# Substitutions in a minibinder against Psb28

The target is the photosystem II reaction center Psb28 protein from Cyanobacteriota.

Target sequence: MTARIQLAIGIDEEASDVKITRSKDGDTSVAVFFFESPNCMTGPNAATNEILGMYMIDEEGEIITRNVNAKFINGKSAGIEAIHKINGQYEWERFLRFMNRYAEANGMSLNKA

Starting minibinder sequence: DWELVALYLSERRREALERAYGDRGYERTERDADGRVVYRVRVDRDITLRATAPSRDILLRVSDAILSQ

Modelled complex:
């Protein structure tokens, strides 16, 4: 199964960028996904699709966040932002496996600091 | 403090950054009244973004300014 992300059930999305941030004082990592023109908002069923969260789906199952919001840049609607908090080493390793599969499937490049 | 530890870019977003920063990169260090570094951001010519800031909100805002090219 190809790794994919859905904001509305059944509709695959292509992230524009994903930022992985970490607190230097703690072990909290937060992934911030940006979708500039989500398929669920621009496709034929845009008016009827409900965004229920962000579903990160691969062969190991689903990782889910409900922290999904409209993003505005310079006062204009710019897309959808989703925030996924990652707690501890087990969640981090699981997330990285998903993220690397997703990046490969969607042609995203990784810029690791 | 917060740091950006990884950045995944769509091909379209990477191409935009290469047009903006590929020739010479970009670097900025912001300091407070005591001369202490508040945030630091660097984009090298291979479009590797490094950023640190005192809060995640500042870190994201600085990173978004770079990525909105």
């Amino acid at each position: 199964m190809t790794a994919r992300i859905q904001l509305a059930i059944g509709i695959d999305e292509e992230a524009s960028d994903v930022k992985i941030t970490r607190s230097k004082d703690g072990d909290t990592s937060v992934a911030v996904f940006f979708f500039e023109s989500p398929n669920c908002m621009t496709g034929p069923n845009a008016a009827t699709n409900e965004i229920l969260g962000m579903y990160m789906i691969d062969e190991e199952g689903e990782i889910i966040t409900r922290n999904v919001n409209a993003k505005f840049i310079n006062g204009k609607s710019a897309g959808i932002e989703a925030i996924h908090k990652i707690n501890g080493q087990y969640e981090w390793e699981r997330f990285l496996r998903f993220m690397n599969r997703y990046a490969e499937a969607n042609g995203m490049s990784l810029n690791k600091a | 403090d917060w740091e950006l530890v990884a950045l995944y870019l769509s091909e379209r977003r990477r191409e935009a950054l290469e047009r903006a920063y590929g020739d010479r990169g970009y670097e900025r260090t912001e300091r407070d009244a005591d001369g202490r570094v508040v945030y630091r951001v660097r984009v090298d010519r291979d479009i590797t973004l490094r950023a640190t800031a005192p809060s995640r909100d500042i870190l994201l805002r600085v990173s978004d300014a770079i990525l909105s090219q």

All structures and changes in binding reported here are predicted, not measured.

## 1. Val5Met

Introduced into this binder, Val5Met is a large predicted setback for binding. Val5, in the binder's first strand, packs against target Ile20 and forms backbone hydrogen bonds with target Ile20 and Ala113. No reliable complex emerges with methionine, perhaps because a long, unbranched side chain supports this strand pairing less well.

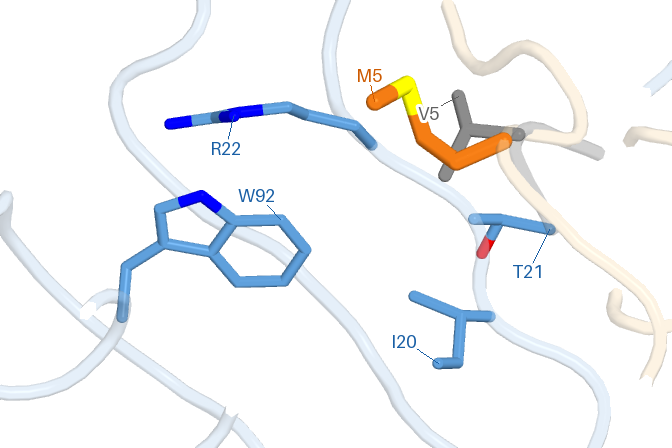
Val5Met, with the old side chain gray, the new one orange, and target Ile20, Thr21, Arg22 and Trp92 blue. In every panel, a dashed line is a polar contact in that particular model; the text counts only contacts that most of the models share.

## 2. Asp1Glu, Leu49Met and Asp64Leu

Incorporating Asp1Glu, Leu49Met and Asp64Leu is predicted to reduce affinity sharply. Binder Asp1 pairs with the backbone of target Lys24, Leu49 grazes target Ala113, and Asp64 forms salt bridges with target Lys19 and Lys71. The variant cannot be placed with confidence. Losing those bridges is a plausible cause, although Asp64Leu is not tested alone.

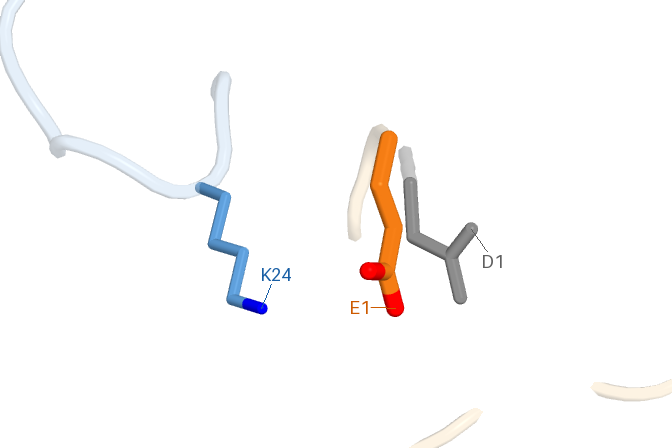
Asp1Glu beside target Lys24.

## 3. Leu60Glu

The predicted outcome of Leu60Glu is a gain in binding to the target. Leu60, in the binder's second helix, rests against target Val32. Glutamate instead forms a salt bridge with target Lys19, to which binder Ser63 now hydrogen-bonds, and binder Arg12 gains a bridge to target Glu36. In this background, the polar contacts appear to outweigh the nearby like charge of target Glu81. This becomes the working design.

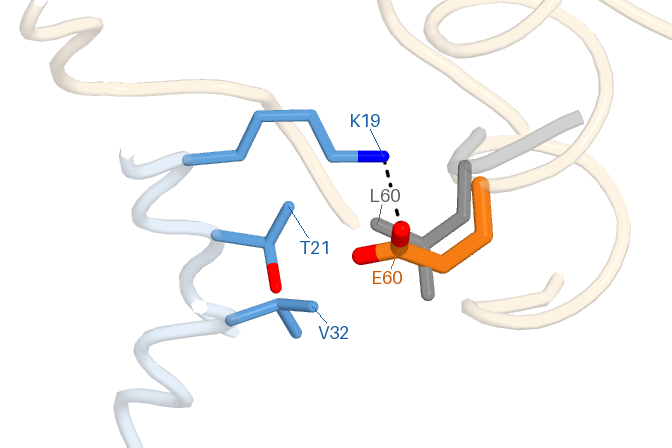
Leu60Glu with target Lys19, Thr21 and Val32.

## 4. Glu11Asp and Leu67Gln

Modelled binding under Glu11Asp and Leu67Gln is severely impaired. Binder Glu11 only brushes target Gly107, whereas Leu67 lies against target Lys19. No dependable bound structure results. A polar amide may replace leucine poorly against the lysine's hydrocarbon stem, but either substitution could be responsible.

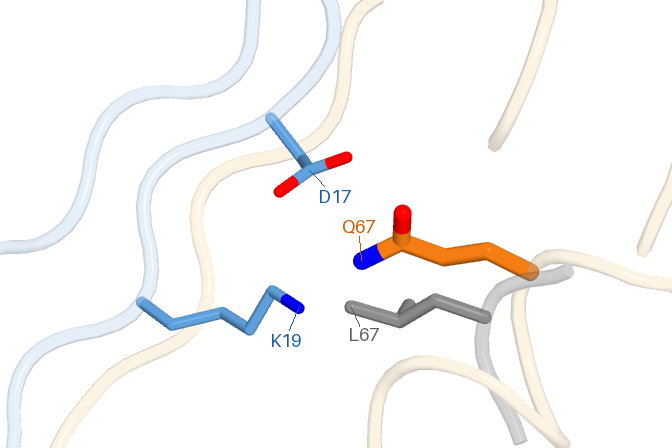
Leu67Gln near target Asp17 and Lys19.

## 5. Glu3Arg, Leu9Ala and Arg12Ala

Glu3Arg, Leu9Ala and Arg12Ala in the binder are expected to lower affinity greatly. Glu3 and Leu9 make backbone hydrogen bonds with target Arg22 and Ser109, respectively, and binder Arg12 bridges to target Glu36. Alanine cannot keep that salt bridge, but the variant's placement is too uncertain to apportion the loss.

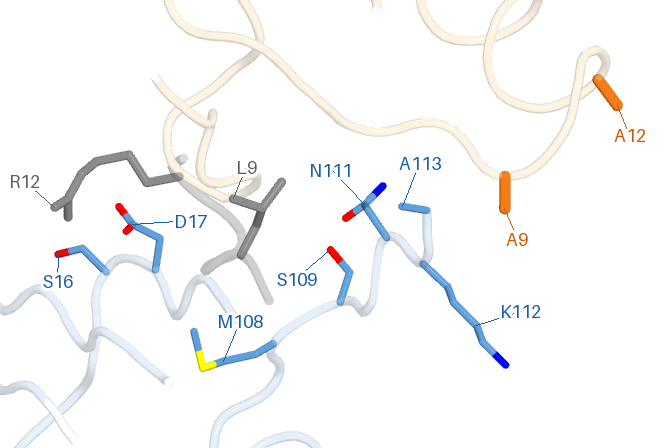
Leu9Ala and Arg12Ala overlaid on the earlier design's pose, near target Ser16, Asp17, Ser109 and Asn111.

## 6. Ala6Glu

Introduced into this binder, Ala6Glu is predicted to be neutral for binding. Both residues pair with the backbone of target Ile20 and pack against it, and glutamate also reaches target Trp92 and Leu110. The cost of placing a charge beside these hydrophobic groups may cancel the extra packing. The working design keeps alanine.

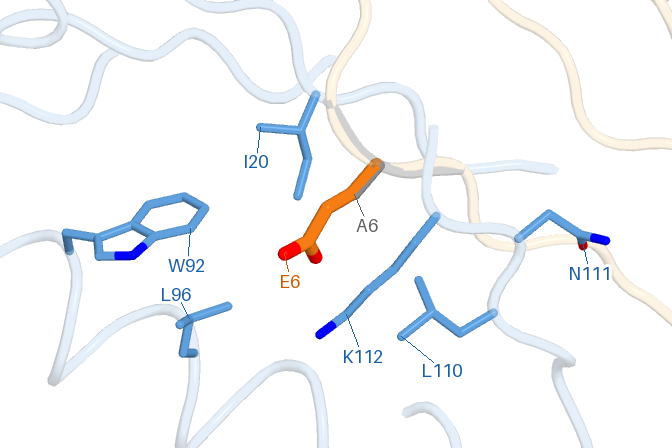
Ala6Glu among target Ile20, Trp92, Leu110 and Lys112.

## 7. Leu4Asn, Glu60Val and Ser63Ile

Incorporating Leu4Asn, Glu60Val and Ser63Ile is computed to reduce affinity steeply. All three original residues engage target Lys19, through packing, a salt bridge and a hydrogen bond, respectively. The variant yields no credible complex, possibly because the lysine loses two polar partners and a hydrophobic neighbour at once.

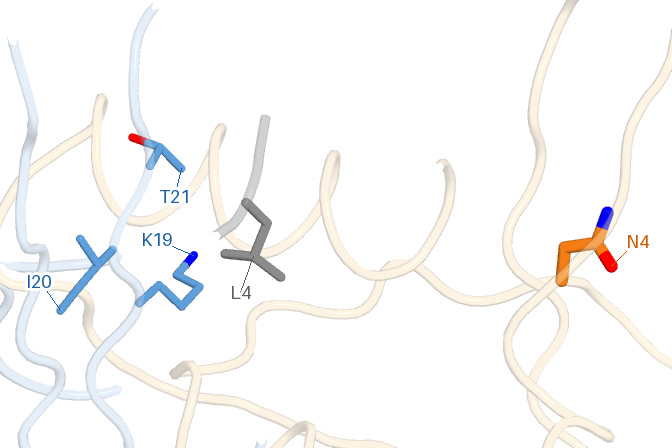
Leu4Asn overlaid on the earlier design's pose, with target Lys19, Ile20 and Thr21.

## 8. Leu67Val

The outcome of Leu67Val is a predicted loss of binding. Leucine reaches from the binder's second helix to target Lys19, while valine merely grazes target Asp17. The shorter side chain probably cannot span the gap, and its β-branching may also suit the helix less well.

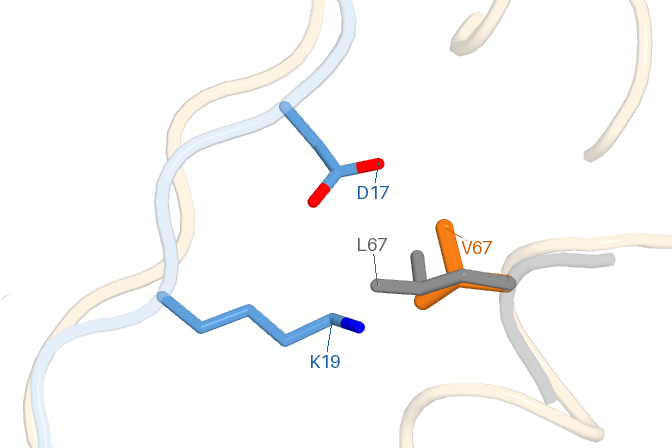
Leu67Val beside target Asp17 and Lys19.

## 9. Ser10Ile, Glu60Thr and Leu67Arg

Predicted binding under Ser10Ile, Glu60Thr and Leu67Arg is greatly impaired. Binder Ser10 hydrogen-bonds to target Ser16, while Glu60 and Leu67 both contact target Lys19. The variant has no trustworthy placement. Removing an acid and adding a base beside that lysine could be unfavourable, though the effects are not separated.

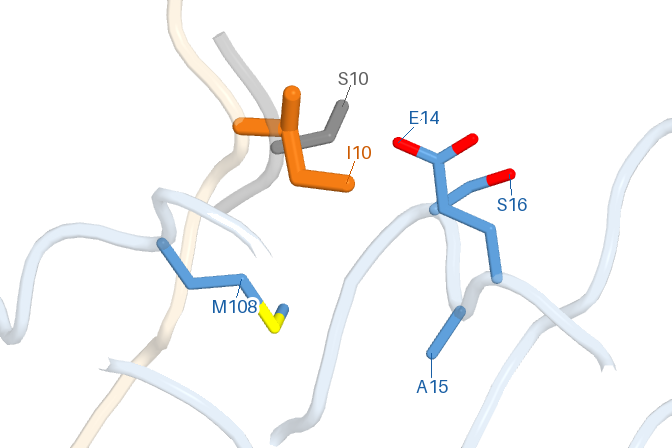
Ser10Ile with target Glu14, Ala15, Ser16 and Met108.

## 10. Ala6Glu and Asp34Arg

Ala6Glu and Asp34Arg in the binder are expected to raise affinity. Glu6 keeps alanine's contacts with target Ile20 and adds packing against target Leu110 and Lys112. Binder position 34, in a loop, has no lasting target contact before or after. Since Ala6Glu alone is neutral, the gain seems to require Asp34Arg, for reasons the contacts do not explain. Both enter the working design.

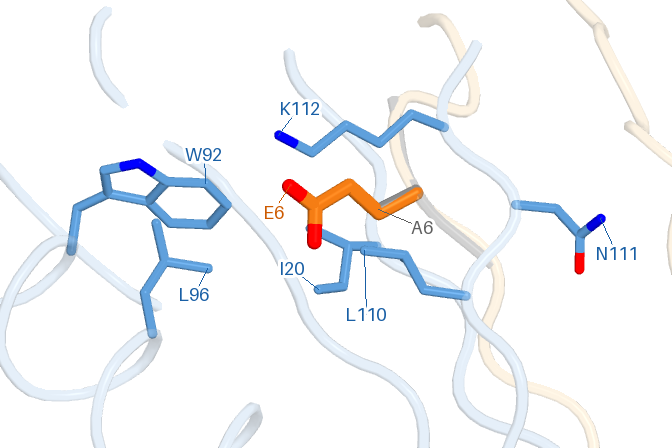
Ala6Glu near target Ile20, Trp92, Leu110 and Lys112.

## 11. Tyr8Met, Arg13Lys and Arg50Lys

Introduced together, Tyr8Met, Arg13Lys and Arg50Lys are a major setback for modelled binding. Binder Tyr8 sits among target Val18, Ile20, Met99, Ala103, Met108 and Leu110. Binder Arg13 bridges to target Asp17 and Glu36, and Arg50 leans on target Ala113. No reliable complex forms although charge is conserved, suggesting that the aromatic ring, the arginines' geometry or both matter.

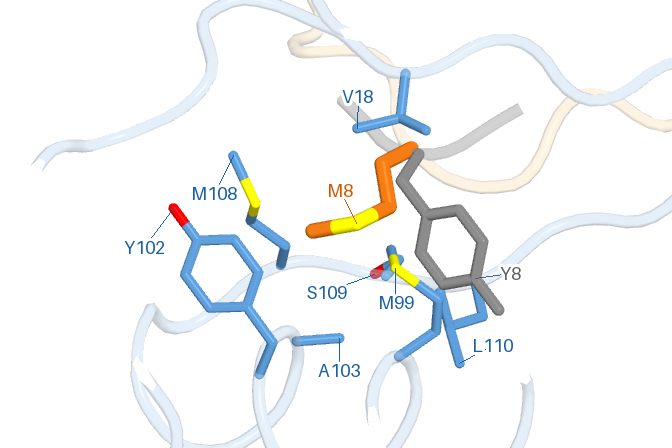
Tyr8Met among target Val18, Met99, Ala103, Met108 and Leu110.

## 12. Ile47Gly, Pro54Arg and Asp57Glu

Incorporating Ile47Gly, Pro54Arg and Asp57Glu is predicted to boost affinity. Binder position 47 keeps its backbone hydrogen bond to target Asn111, and positions 54 and 57 still make no persistent contact. Elsewhere, binder Leu9 gains packing against target Asn111, as does Arg13 against target Ser16 and Phe34, while some contacts with target Leu110 and Ala113 lapse. The benefit may be an indirect adjustment of fit, attributable to no single substitution. All three are carried forward.

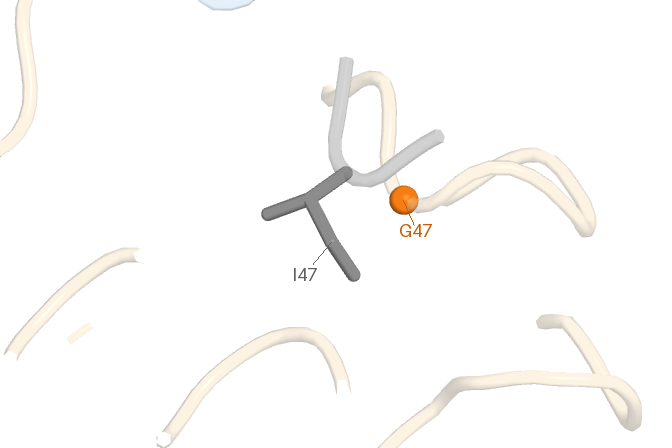
Ile47Gly, with no target residue close enough to be drawn.

## 13. Arg14Pro

The computed outcome of Arg14Pro is a large loss of binding. Binder Arg14 hardly meets target Ser109, yet the variant cannot be positioned reliably. Proline lacks an amide hydrogen and may distort the first helix, from which binder Arg12 and Arg13 reach the target's acidic residues.

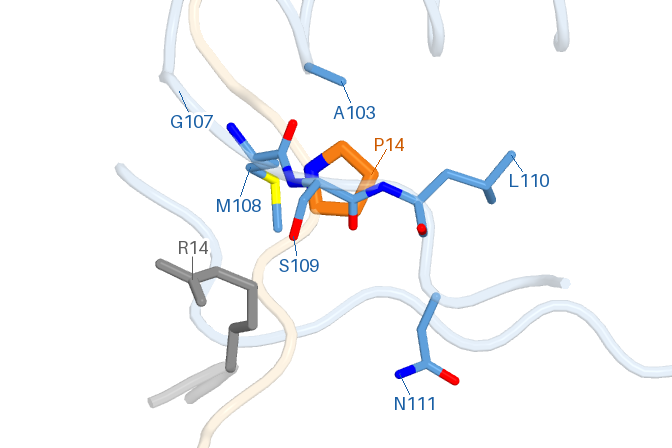
Arg14Pro overlaid on the earlier design's pose, near target Gly107, Met108 and Ser109.

## 14. Ser10Asn

Binding to the target under Ser10Asn is predicted to be preserved. In this binder loop, asparagine retains the backbone pairing and packing with target Ser16 but loses serine's additional hydrogen bond to it. That bond appears dispensable. The working design is unchanged.

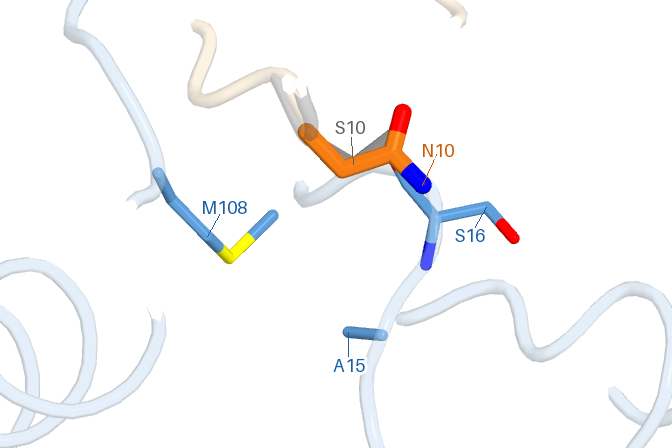
Ser10Asn beside target Ala15, Ser16 and Met108.

## 15. Tyr8Asn

Tyr8Asn in the binder is expected to lower affinity substantially. Backbone pairing with target Val18 survives, but the ring's packing against target Val18, Ile20, Met99, Ala103 and Leu110 disappears, as does the hydrogen bond to target Asn100. Asparagine contacts target Met108 and Ser109 instead, and binder Leu9 loses its pairing with the latter. A small polar side chain seems unable to fill this hydrophobic pocket.

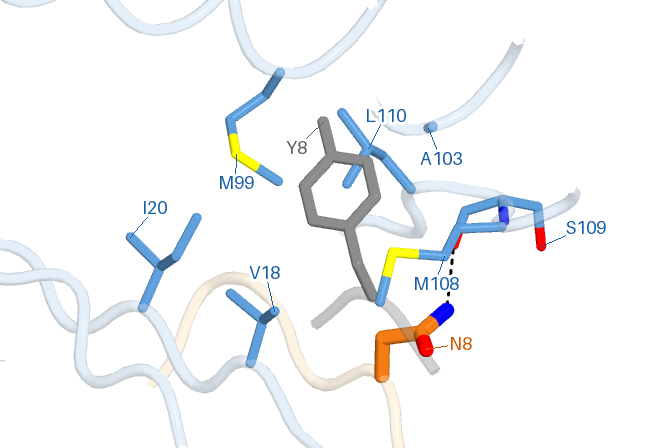
Tyr8Asn among target Val18, Ile20, Met99, Met108 and Ser109.

## 16. Glu6Gly, Ser10Pro and Glu60Leu

Introduced into this binder, Glu6Gly, Ser10Pro and Glu60Leu are neutral for predicted binding. Gly6 keeps only the backbone pairing with target Ile20, and Pro10 touches target Ser16 without the former hydrogen bonds. Leu60 trades the salt bridge with target Lys19 for packing against it and still contacts target Val32. New packing, including binder Arg56 against target Thr21, may offset the losses. None is carried forward.

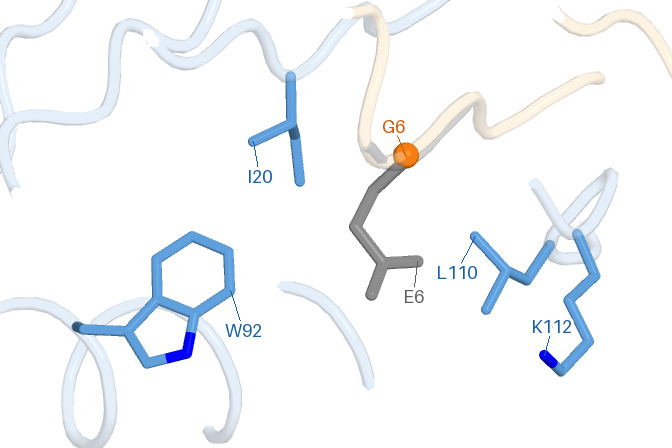
Glu6Gly with target Ile20, Trp92, Leu110 and Lys112.

## 17. Leu7Phe, Glu11Lys and Leu67Phe

Incorporating Leu7Phe, Glu11Lys and Leu67Phe is expected to reduce affinity greatly. Phe7 retains leucine's contacts with target Lys19 and Asn111, position 11 still skims target Gly107, and Phe67 touches target Asp17 as well as Lys19. Binder Leu9 and Leu49 lose contacts with target Asn111. The bulkier rings might disturb the fit, but these modest changes do not account for so large a loss.

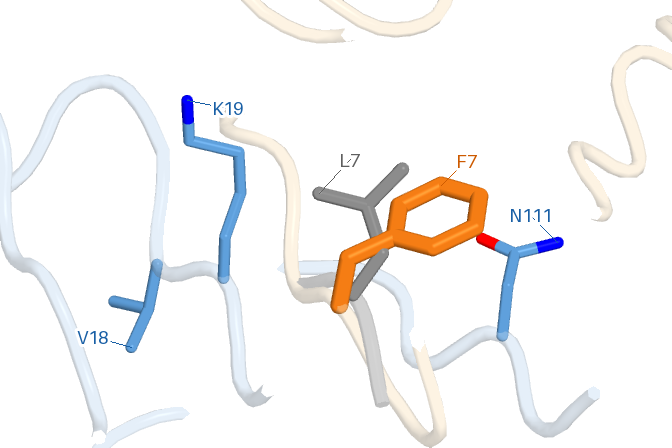
Leu7Phe near target Val18, Lys19 and Asn111.

## 18. Leu49Ile

The predicted outcome of Leu49Ile is no real change in binding. This residue of the binder's fourth strand hydrogen-bonds to target Asn111 through its backbone in both cases, which probably explains why either isomer serves. The working design keeps leucine.

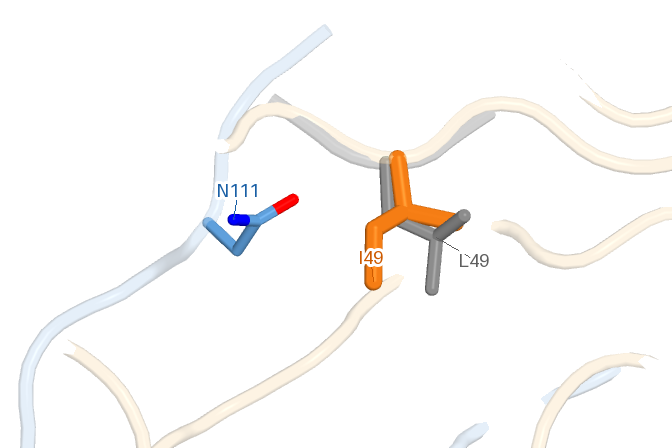
Leu49Ile beside target Asn111.

## 19. Glu6Gly and Glu60Leu

Modelled binding under Glu6Gly and Glu60Leu is preserved. Glycine keeps the backbone pairing but gives up packing against target Ile20 and Trp92 and a salt bridge with target Lys112. Leucine again replaces the bridge to target Lys19 with packing. Neither glutamate appears essential in this background, and comparison with design 16 suggests that Ser10Pro costs little. The working design stands.

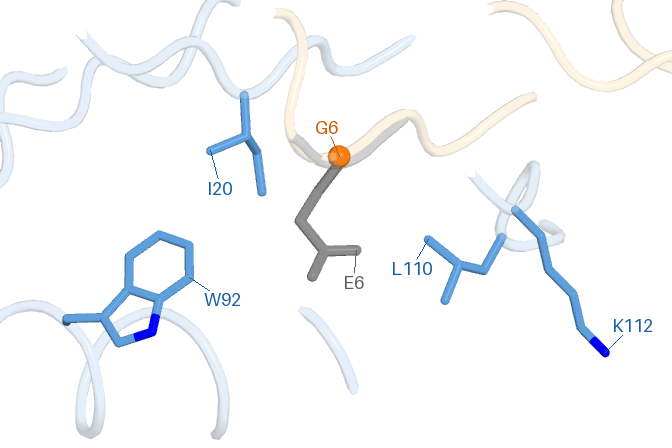
Glu6Gly among target Ile20, Trp92, Leu110 and Lys112.

## The final design and the target's preferences

The best is design 12, which carries Ala6Glu, Asp34Arg, Ile47Gly, Pro54Arg, Asp57Glu and Leu60Glu. Its interface is confidently modelled, and its predicted binding is far better than that of the starting sequence.

Final sequence: DWELVELYLSERRREALERAYGDRGYERTERDARGRVVYRVRVDRDGTLRATARSREILERVSDAILSQ

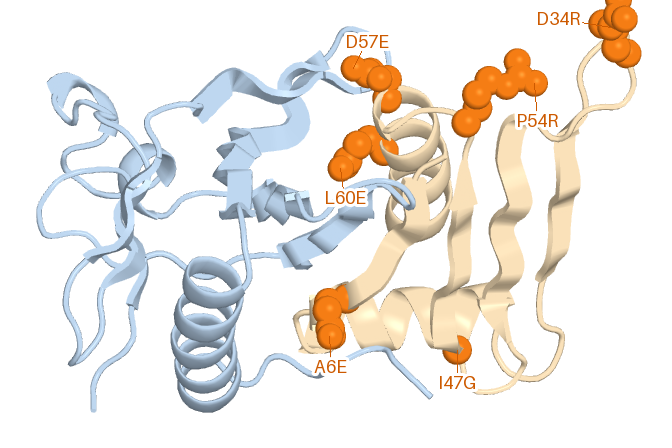
The final complex, with the target pale blue, the binder pale orange and side chains that differ from the start as orange spheres.

The predictions favour a binder strand that pairs with the target backbone from Ser16 to Lys24 on one side, and with target Ser109 and Asn111 on the other. Single substitutions give the clearest side-chain preferences in the binder: valine over methionine at position 5, tyrosine at position 8 to fill the hydrophobic pocket, and leucine at position 67 to reach target Lys19.

Around that lysine, the favoured arrangement also includes binder Leu4, Ser63, Asp64 and Glu60, although leucine at position 60 is tolerated in the later background alongside Gly6. Binder Arg12 and Arg13 complement the acidic patch of target Asp17 and Glu36. Apart from Glu60, support for these residues comes only from contacts and combined substitutions.

Binder positions 6, 10 and 49 accept some variation, and positions outside the interface can contribute to predicted gains. The changes to avoid are a small polar residue at position 8, shortening Leu67, proline in the first helix, and removing several partners of target Lys19 together.